The target was a KTSC domain-containing protein from Actinomycetes, with this sequence: MEMIPMRHSKALEEMGYDLEDRTLRVRFRSGGLYDYLDVAPEIVEGLLGSAHPWTEWGRRVLEHDVRRLG

The site lay across a helical stretch, a loop and neighboring strands. The binder was an antibody Fv, whose VH and VL began as: VH: EVQLVQSGAEVKKPGASVKVSCKASGYTFTDYFMHWVRQAPGQGLEWIGYIRAKFGEITYRRKFQGRVTMTADTSTSTVYMELSSLRSEDTAVYYCARSPPGQRSFNIFDYWGQGTLVTVSS VL: DVQVTQSPSSLSASVGDRVTITCRSSQSLDEGGGFDLLSWYLHKPGKAPQLLIYEVSNRASGVPDRFSGSGSGTDFTLTISSLQPEDFATYYCQQLYEFTVTFGQGTKVEIK

This is the structural model for those sequences.
């Protein structure tokens, strides 16, 4: 999964998305790495297009089931 | 209909180990997080860690690292918590508690087991 | 690890009193990758703890409306608007940060 730097986010260091699996991978600046499952592409588009990605979309992402990677 | 039923009280000597079970029913066992929490006499609630059978996820609070082992048996919908090298300060009531899938609900302990008293005395 | 401190440690009150319990986190829960993911529990001797409030202000199923929660950042409050005989118990706030859960030390509410 290719990861994109989230340069303007205070919370997010980088993120990636696998459309086929609908899996959003997020690395937080705190160091945590997580997969959020069954995430609609519209949420990912929202994260990429927002000046404040986690503030605007984070609560929606957190509603999804999650797998801890590290 | 959700139930968490724990094994019975235990009396142990210092240096021994104890293994407490928590049998779940009434929900999809593998999807939910299972937490262990204890309360020593005169003390508050203390979170020990969690296990999730889905993805094989386990995390222990640092204080318990190296002494606690959690396992799950999906065929019986049962979680086990083993605490080794017991000390008198490990005397407590031990609870299992579940939480729904998702990070936002990880700390919503909506159903609890009845508790298991573990007594460590010489 | 985030530290969570409750105040007061104990209080005495009469039936009908308004009771306020505060919970302070050493780190803001809505900062960085977190949100206000704070819960409140009731615990009576010989019984399992019971969820009262989740995500600051949401009442769990079956919890009477005399219980309410509020707060943000580092400061959170549980209020019991009119104390009932069944409300004499120890109350715990409980914080989530990532996958680590921390309970406050508890507040014992006693009959006066």
């Amino acid at each position: 999964m290719e990861m994109i730097p989230m340069r303007h986010s205070k919370a997010l260091e980088e993120m990636g998305y696998d459309l086929e699996d609908r899996t959003l991978r997020v690395r937080f600046r705190s160091g945590g790495l997580y997969d959020y499952l069954d995430v609609a592409p519209e949420i990912v588009e929202g994260l990429l297009g927002s000046a404040h990605p986690w503030t605007e979309w984070g609560r929606r992402v957190l509603e999804h089931d999650v797998r801890r990677l590290g | 209909e959700v139930q968490l039923v724990q094994s019975g009280a235990e009396v142990k000597k210092p240096g021994a180990s104890v293994k407490v079970s928590c049998k779940a029913s009434g929900y999809t066992f593998t999807d939910y997080f299972m937490h262990w929490v204890r309360q020593a006499p005169g003390q508050g609630l203390e979170w020990i860690g969690y296990i999730r059978a889905k993805f094989g996820e386990i995390t222990y609070r640092r204080k318990f690292q190296g002494r606690v082992t959690m396992t799950a048996d999906t065929s019986t919908s049962t979680v086990y918590m083993e605490l080794s090298s017991l000390r008198s300060e490990d005397t407590a009531v031990y609870y299992c508690a579940r939480s729904p899938p998702g990070q936002r609900s990880f700390n919503i302990f909506d159903y609890w087991g009845q508790g298991t008293l573990v007594t460590v005395s010489s | 690890d985030v530290q969570v401190t409750q105040s007061p440690s104990s209080l005495s009150a009469s039936v009908g009193d308004r009771v306020t319990i505060t919970c302070r986190s050493s780190q803001s829960l809505d900062e960085g990758g977190g949100f206000d993911l704070l819960s409140w529990y009731l615990h009576k001797p010989g019984k399992a703890p019971q969820l009262l409030i989740y995500e600051v202000s949401n009442r769990a199923s079956g919890v009477p409306d005399r219980f309410s929660g509020s707060g943000s950042g580092t400061d959170f409050t549980l209020t019991i608007s009119s104390l009932q005989p069944e409300d004499f118990a120890t109350y715990y706030c409980q914080q989530l940060y990532e996958f680590t859960v921390t309970f406050g030390q508890g507040t014992k509410v006693e009959i006066k």

On the target, the helical stretch carried Trp54, Arg59, Leu62 and Glu63, the loop His64 and Asp65, and the strands Tyr34, Leu37, Val66, Arg67 and Arg68. Numbering is sequential along each chain and follows no antibody scheme.

All structures and binding changes described here were computational predictions, not observations. Each mutant was made from the best design so far, called the template, and compared with it.

## Mutant 1: VL Glu98Leu

VL Glu98, in CDR-L3, hydrogen-bonded to target Ser30 and Tyr34. The Glu98Leu form was predicted to grip the target less tightly and was dropped. Leucine only grazed that patch, and its side chain could form neither hydrogen bond, which probably explained the loss.

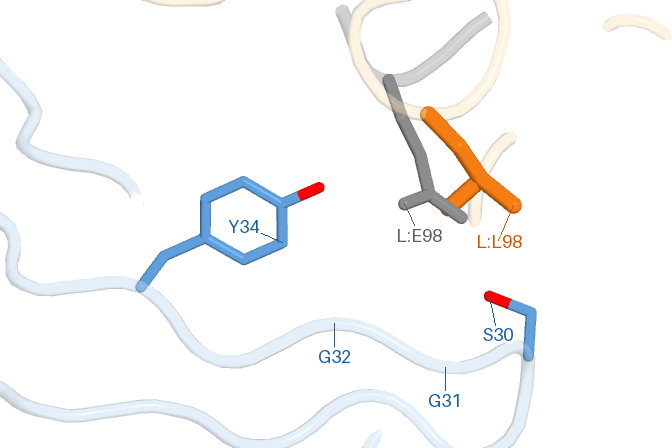
VL Glu98Leu near target Ser30 and Tyr34, with the old side chain gray, the new one orange and target residues blue. Dashes in these pictures mark polar contacts in a single prediction; some don't hold up in repeat predictions, and the text doesn't count them.

## Mutant 2: VH Arg52Tyr

VH Arg52, in CDR-H2, formed a salt bridge with target Asp65 and a hydrogen bond to the target Val66 backbone. The predicted call on Arg52Tyr was better, and this mutant became the template. Tyrosine both hydrogen-bonded to Asp65 and lay against it, while CDR-H2 and CDR-H3 gained contacts elsewhere. A ring with a polar tip may have fitted this loop better than a flexible, charged chain.

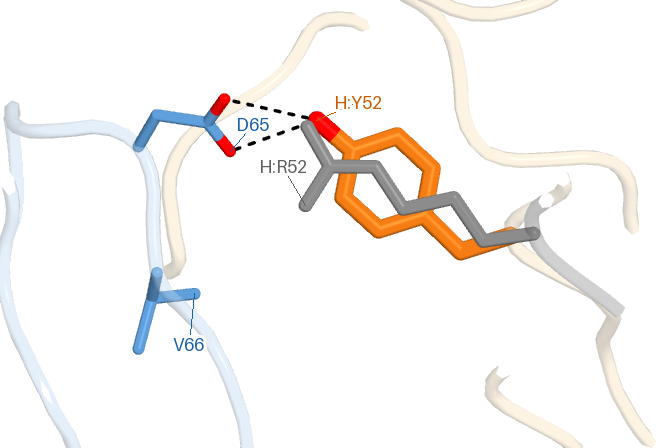
VH Arg52Tyr beside target Asp65 and Val66.

## Mutant 3: VL Phe35Gln

VL Phe35, in CDR-L1, rested against target Trp54, Gly58, Arg59 and Leu62. Placed in the template, Phe35Gln seemed unfavorable to predicted binding and was not kept. Glutamine retained only the packing against Arg59, suggesting that a polar amide covered this helical face less well than the ring.

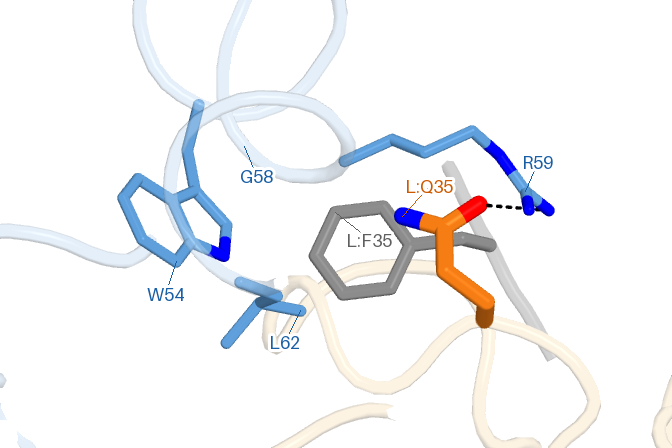
VL Phe35Gln with target Trp54, Gly58, Arg59 and Leu62.

## Mutant 4: VH Gly102Ser

VH Gly102, in CDR-H3, brushed the target from Leu62 to Asp65. Carrying Gly102Ser, the binder was impaired in modelled binding, so the template stood. Serine pressed against target Glu63, and a backbone hydrogen bond to target Val66 appeared. However, VH Tyr52 and Lys54 lost their polar links to target Asp65, and VH Gln103 its backbone bond to target Leu62. Even a small side chain may have shifted the loop.

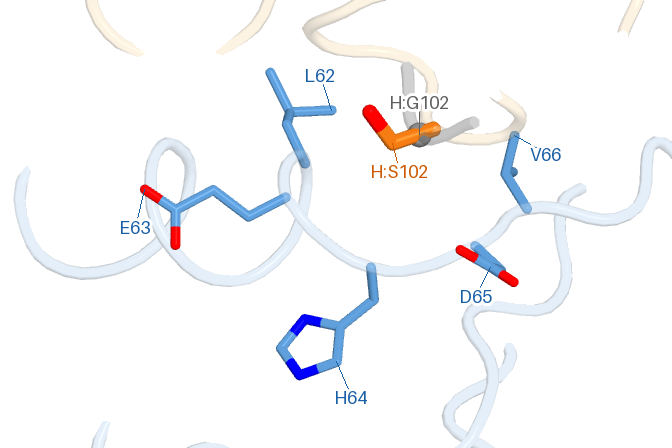
VH Gly102Ser along target Leu62 to Val66.

## Mutant 5: VH Arg104Gln

VH Arg104, in CDR-H3, lay against target Arg59, Leu62 and Glu63. It hydrogen-bonded to the backbones of the first two and formed a salt bridge with the third, though its charge sat near that of Arg59. The Arg104Gln form was computed to grip far less tightly and was discarded. Glutamine lost the salt bridge and the Arg59 contacts, which apparently outweighed any relief from repulsion.

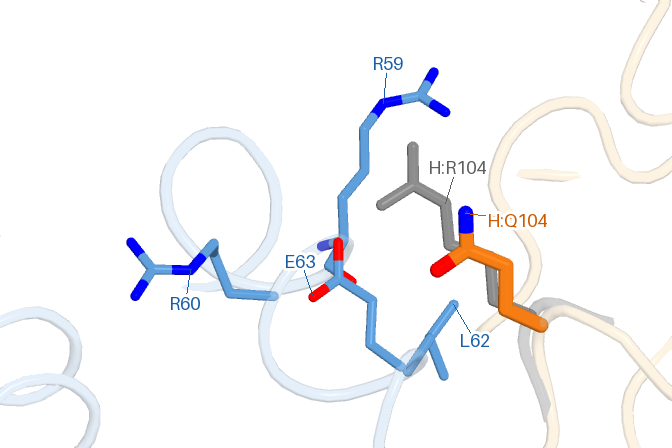
VH Arg104Gln beside target Arg59, Leu62 and Glu63.

## Mutant 6: VH Tyr52His

VH Tyr52 held target Asp65 through packing and a hydrogen bond. For Tyr52His the predicted call was far worse, and tyrosine stayed. The complex could not be modelled reliably, so no contacts were available to explain the loss.

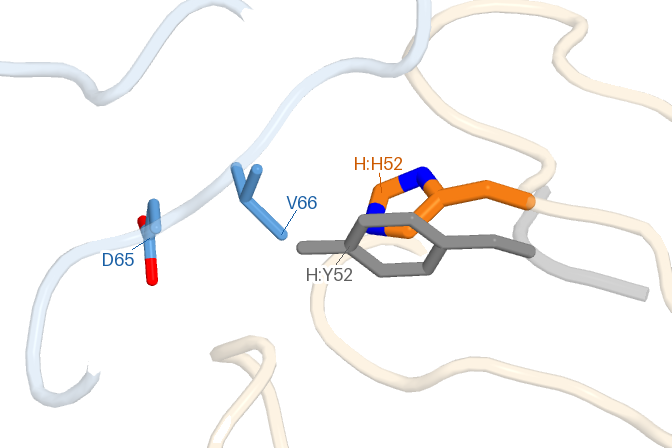
VH Tyr52His with target Asp65 and Val66.

## Mutant 7: VL Phe99Arg

VL Phe99, in CDR-L3, nestled against target Tyr34, Val66 and Arg68. Phe99Arg appeared strongly unfavorable to predicted binding and was rejected. No trustworthy binding arrangement emerged. Plausibly, a positive charge suited neither the nonpolar patch nor the neighboring Arg68.

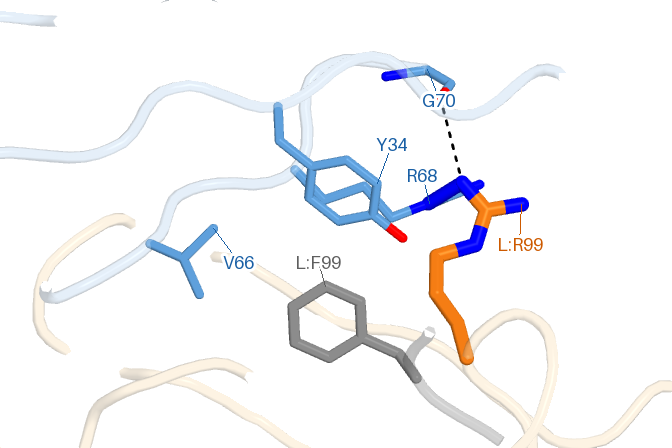
VL Phe99Arg with target Tyr34, Val66 and Arg68.

## Mutant 8: VL Phe99Asp

The same VL ring, lying on target Tyr34, Val66 and Arg68, was next replaced by an acid. Carrying Phe99Asp, the binder was greatly impaired in predicted binding, and the template stood. Its placement was again uncertain. With both charges faring badly, the position seemed to need nonpolar bulk.

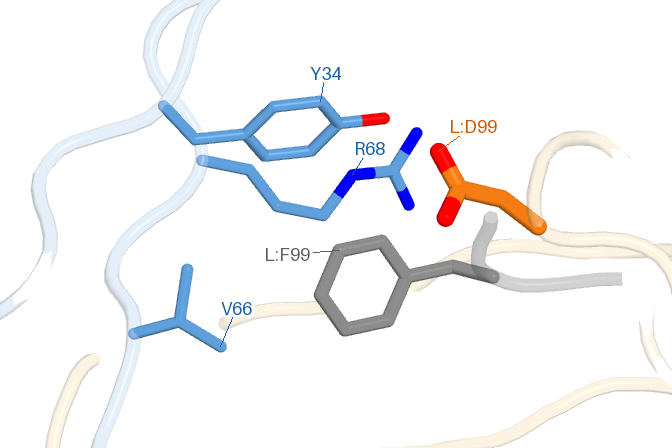
VL Phe99Asp, laid onto the template's pose, with target Tyr34, Val66 and Arg68.

## Mutant 9: VH Phe33Tyr

VH Phe33, in CDR-H1, had no consistent contact with the target. The Phe33Tyr form was predicted to grip more tightly and became the template. Tyrosine just reached target Asp65 and Val66, and VL Glu31 gained a backbone hydrogen bond to target Trp54. The hydroxyl may have suited the polar surroundings, but such light contact did not fully explain the gain.

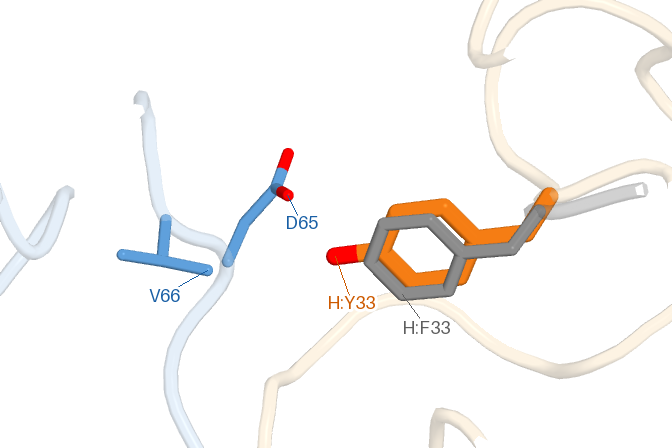
VH Phe33Tyr near target Asp65 and Val66.

## Mutant 10: VH Gln103Tyr/Arg104Leu

In CDR-H3, VH Gln103 hydrogen-bonded to target Tyr36 and met target Leu62 through packing and a backbone bond. VH Arg104 spanned target Arg59, Leu62 and Glu63. The computed call on Gln103Tyr/Arg104Leu was better, and both substitutions entered the template.

Tyrosine kept the Leu62 contacts but lost the bond to Tyr36. Leucine covered the same three residues as arginine without its polar bonds, and VH Pro101 settled against target Asp65. Keeping the packing while removing a positive charge near Arg59 may have helped, but neither substitution could be credited alone.

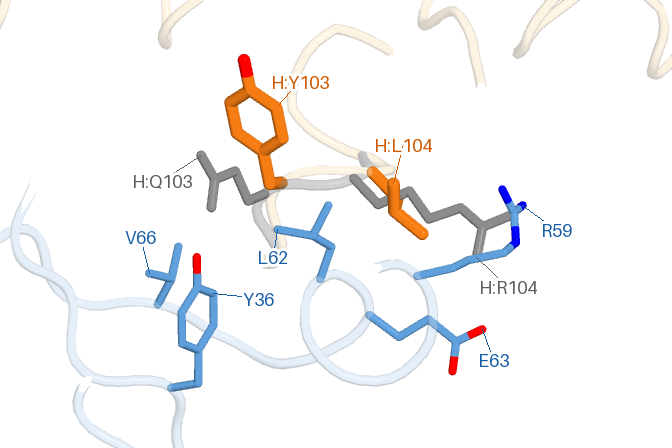
VH Gln103Tyr/Arg104Leu with target Tyr36, Arg59, Leu62 and Glu63.

## Mutant 11: VH Glu57Phe/Gly102Asn

VH Glu57, in CDR-H2, leaned on target Arg68 and hydrogen-bonded to its backbone, while VH Gly102 skimmed target Leu62 to Asp65. In the template, Glu57Phe/Gly102Asn seemed very unfavorable to modelled binding and was dropped. Phenylalanine lay on target Arg67 and Arg68 without the hydrogen bond, and asparagine met target Glu63. VH Pro101 lost its packing, and VH Tyr103 its backbone bond. Either substitution could have been responsible.

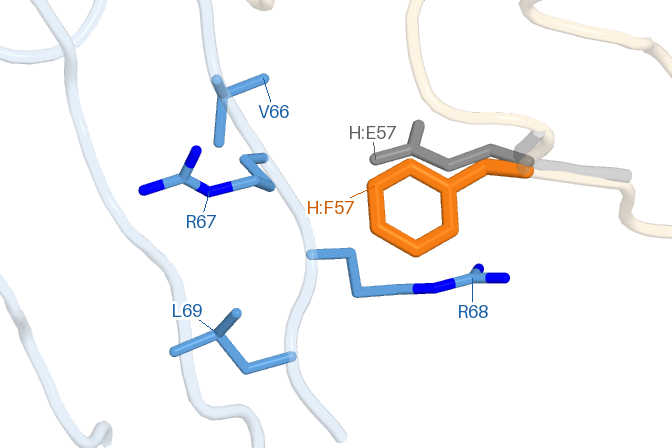
VH Glu57Phe beside target Arg67 and Arg68.

## Mutant 12: VL Phe35Pro

In this template, VL Phe35 rested only on target Arg59 and Leu62. Carrying Phe35Pro, the binder was about unchanged in predicted binding, and phenylalanine was retained. Proline made only glancing contact with both residues. The ring may have mattered less now that it covered less of the helix, or nonpolar proline may have been easier to accommodate than glutamine.

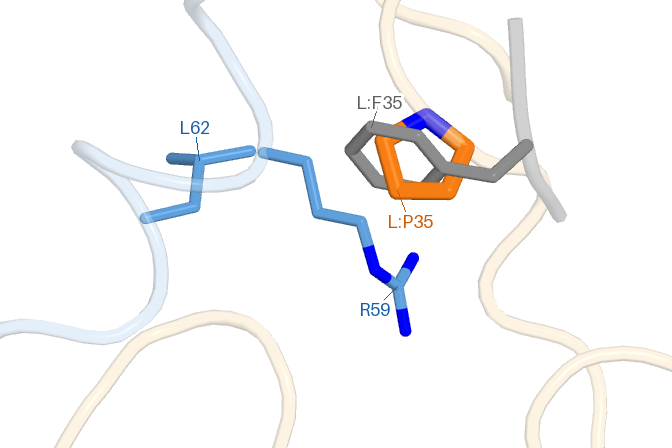
VL Phe35Pro near target Arg59 and Leu62.

## Mutant 13: VH Leu104Asp

VH Leu104 sat against target Arg59, Leu62 and Glu63. The Leu104Asp form was predicted to grip less tightly and was set aside. Aspartate kept the packing and added a salt bridge to Arg59 and a backbone bond to Leu62, but it brought negative charge close to Glu63. Between oppositely charged target residues, either charge probably met repulsion as well as attraction.

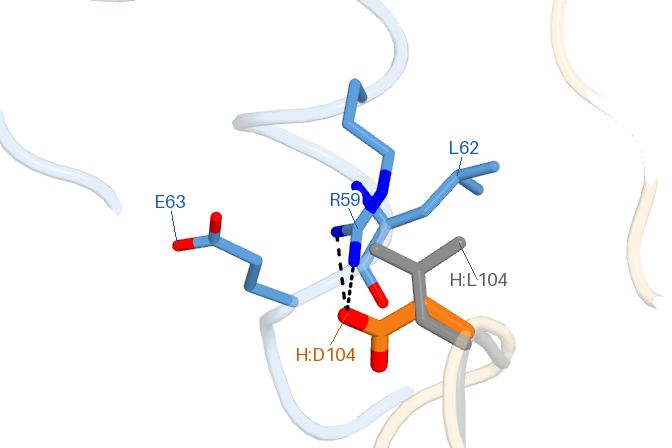
VH Leu104Asp with target Arg59, Leu62 and Glu63.

## Mutant 14: VH Tyr52Arg/Gly102Ser

VH Tyr52 lay against target Asp65 and hydrogen-bonded to it, while VH Gly102 lightly touched target Leu62 to Asp65. The predicted call on Tyr52Arg/Gly102Ser was no real difference, so the template stayed. Arginine restored the salt bridge to Asp65 and the bond to the target Val66 backbone. Serine met target Glu63, while the VH Pro101 packing and VH Tyr103 backbone bond disappeared.

Each residue had been the poorer choice in an earlier template, so their effects did not simply add. Perhaps arginine could still reach Asp65 when serine shifted the loop.

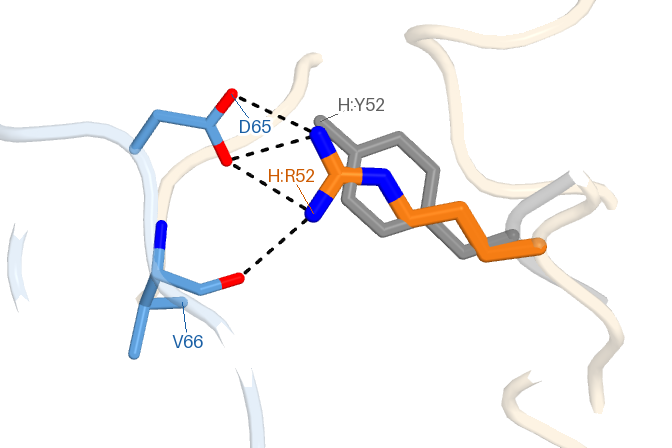
VH Tyr52Arg beside target Asp65 and Val66.

## Mutant 15: VH Gly102Leu

VH Gly102, in faint contact with target Leu62 to Asp65, next received a branched nonpolar side chain. Gly102Leu appeared highly unfavorable to computed binding and was rejected. Leucine pressed on target Glu63 and His64, but VH Tyr52 and Pro101 stopped packing against Asp65, and VH Tyr103 lost its backbone bond to Leu62. The bulk probably wedged the loop away from the target.

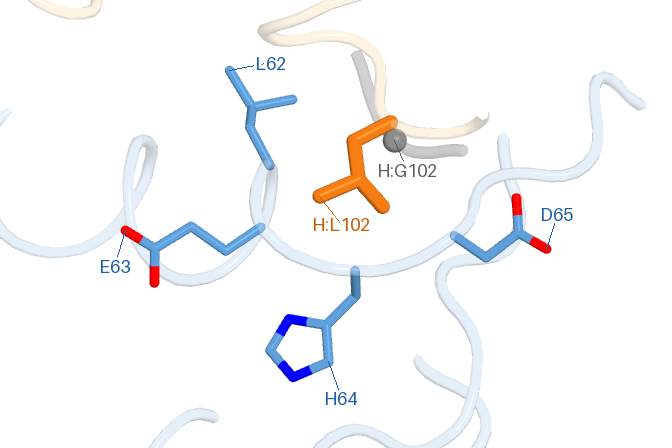
VH Gly102Leu along target Leu62 to Asp65.

## Mutant 16: VH Tyr52Val/Glu57Asp

VH Tyr52 engaged target Asp65, and VH Glu57 engaged target Arg68. Carrying Tyr52Val/Glu57Asp, the binder was severely impaired in predicted binding, and the template stood. Valine made no lasting contact, and aspartate turned to a salt bridge with target Arg67. VH Tyr33 gained a hydrogen bond to Asp65, but VH Tyr50, Lys54 and Tyr103 lost polar links to the target. Both shorter side chains may have fallen short of their former partners, though their effects could not be separated.

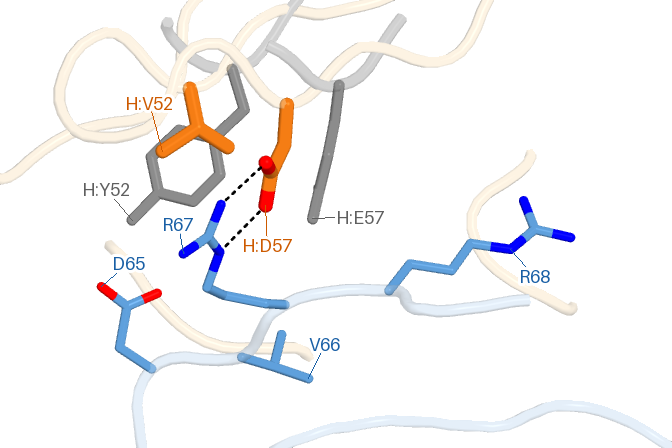
VH Tyr52Val/Glu57Asp with target Asp65 to Arg68.

## The resulting design

The best design was mutant 10, which carried VH Phe33Tyr/Arg52Tyr/Gln103Tyr/Arg104Leu and an unchanged VL. It was predicted to bind far better than the starting Fv, with a confidently modelled interface.

Its sequence was: VH: EVQLVQSGAEVKKPGASVKVSCKASGYTFTDYYMHWVRQAPGQGLEWIGYIYAKFGEITYRRKFQGRVTMTADTSTSTVYMELSSLRSEDTAVYYCARSPPGYLSFNIFDYWGQGTLVTVSS VL: DVQVTQSPSSLSASVGDRVTITCRSSQSLDEGGGFDLLSWYLHKPGKAPQLLIYEVSNRASGVPDRFSGSGSGTDFTLTISSLQPEDFATYYCQQLYEFTVTFGQGTKVEIK

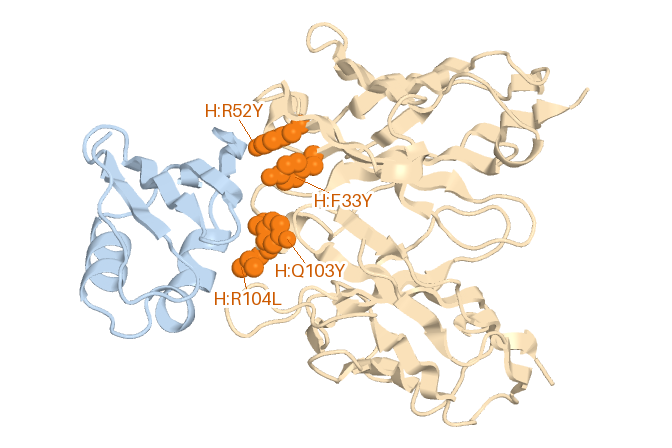
The whole final complex, with the target pale blue, the binder pale orange and the side chains that differ from the start as orange spheres.

## What this target wanted

In the predictions, CDR-H2 carried much of the interface. VH Tyr52 and Lys54 held target Asp65, VH Phe55 covered target Leu37, Val66 and Arg67, and VH Tyr50, Glu57 and Thr59 hydrogen-bonded to target Arg68. Of these, only VH 52 was varied alone. Tyrosine was favored there and arginine was workable, whereas histidine fared badly, as did valine in a double substitution. Tyrosine was also preferred to phenylalanine at nearby VH 33.

In CDR-H3, the predictions favored glycine at VH 102, where every replacement tried came with loss of the neighboring backbone bond to target Leu62. They also favored the pair VH Tyr103 and Leu104 against the target helix. In VL, they favored an aromatic ring at 99 and a hydrogen-bonding glutamate at 98, while 35 accepted phenylalanine or, in the last template, proline.

The modelled choices to avoid were charge at VL 99, leucine at VL 98, glutamine at VL 35, bulk at VH 102, and glutamine or aspartate at VH 104. Although the site was rich in charges, a new salt bridge did not ensure better predicted binding. The predictions favored close packing that preserved the hydrogen bonds to target Leu62, Asp65 and Arg68.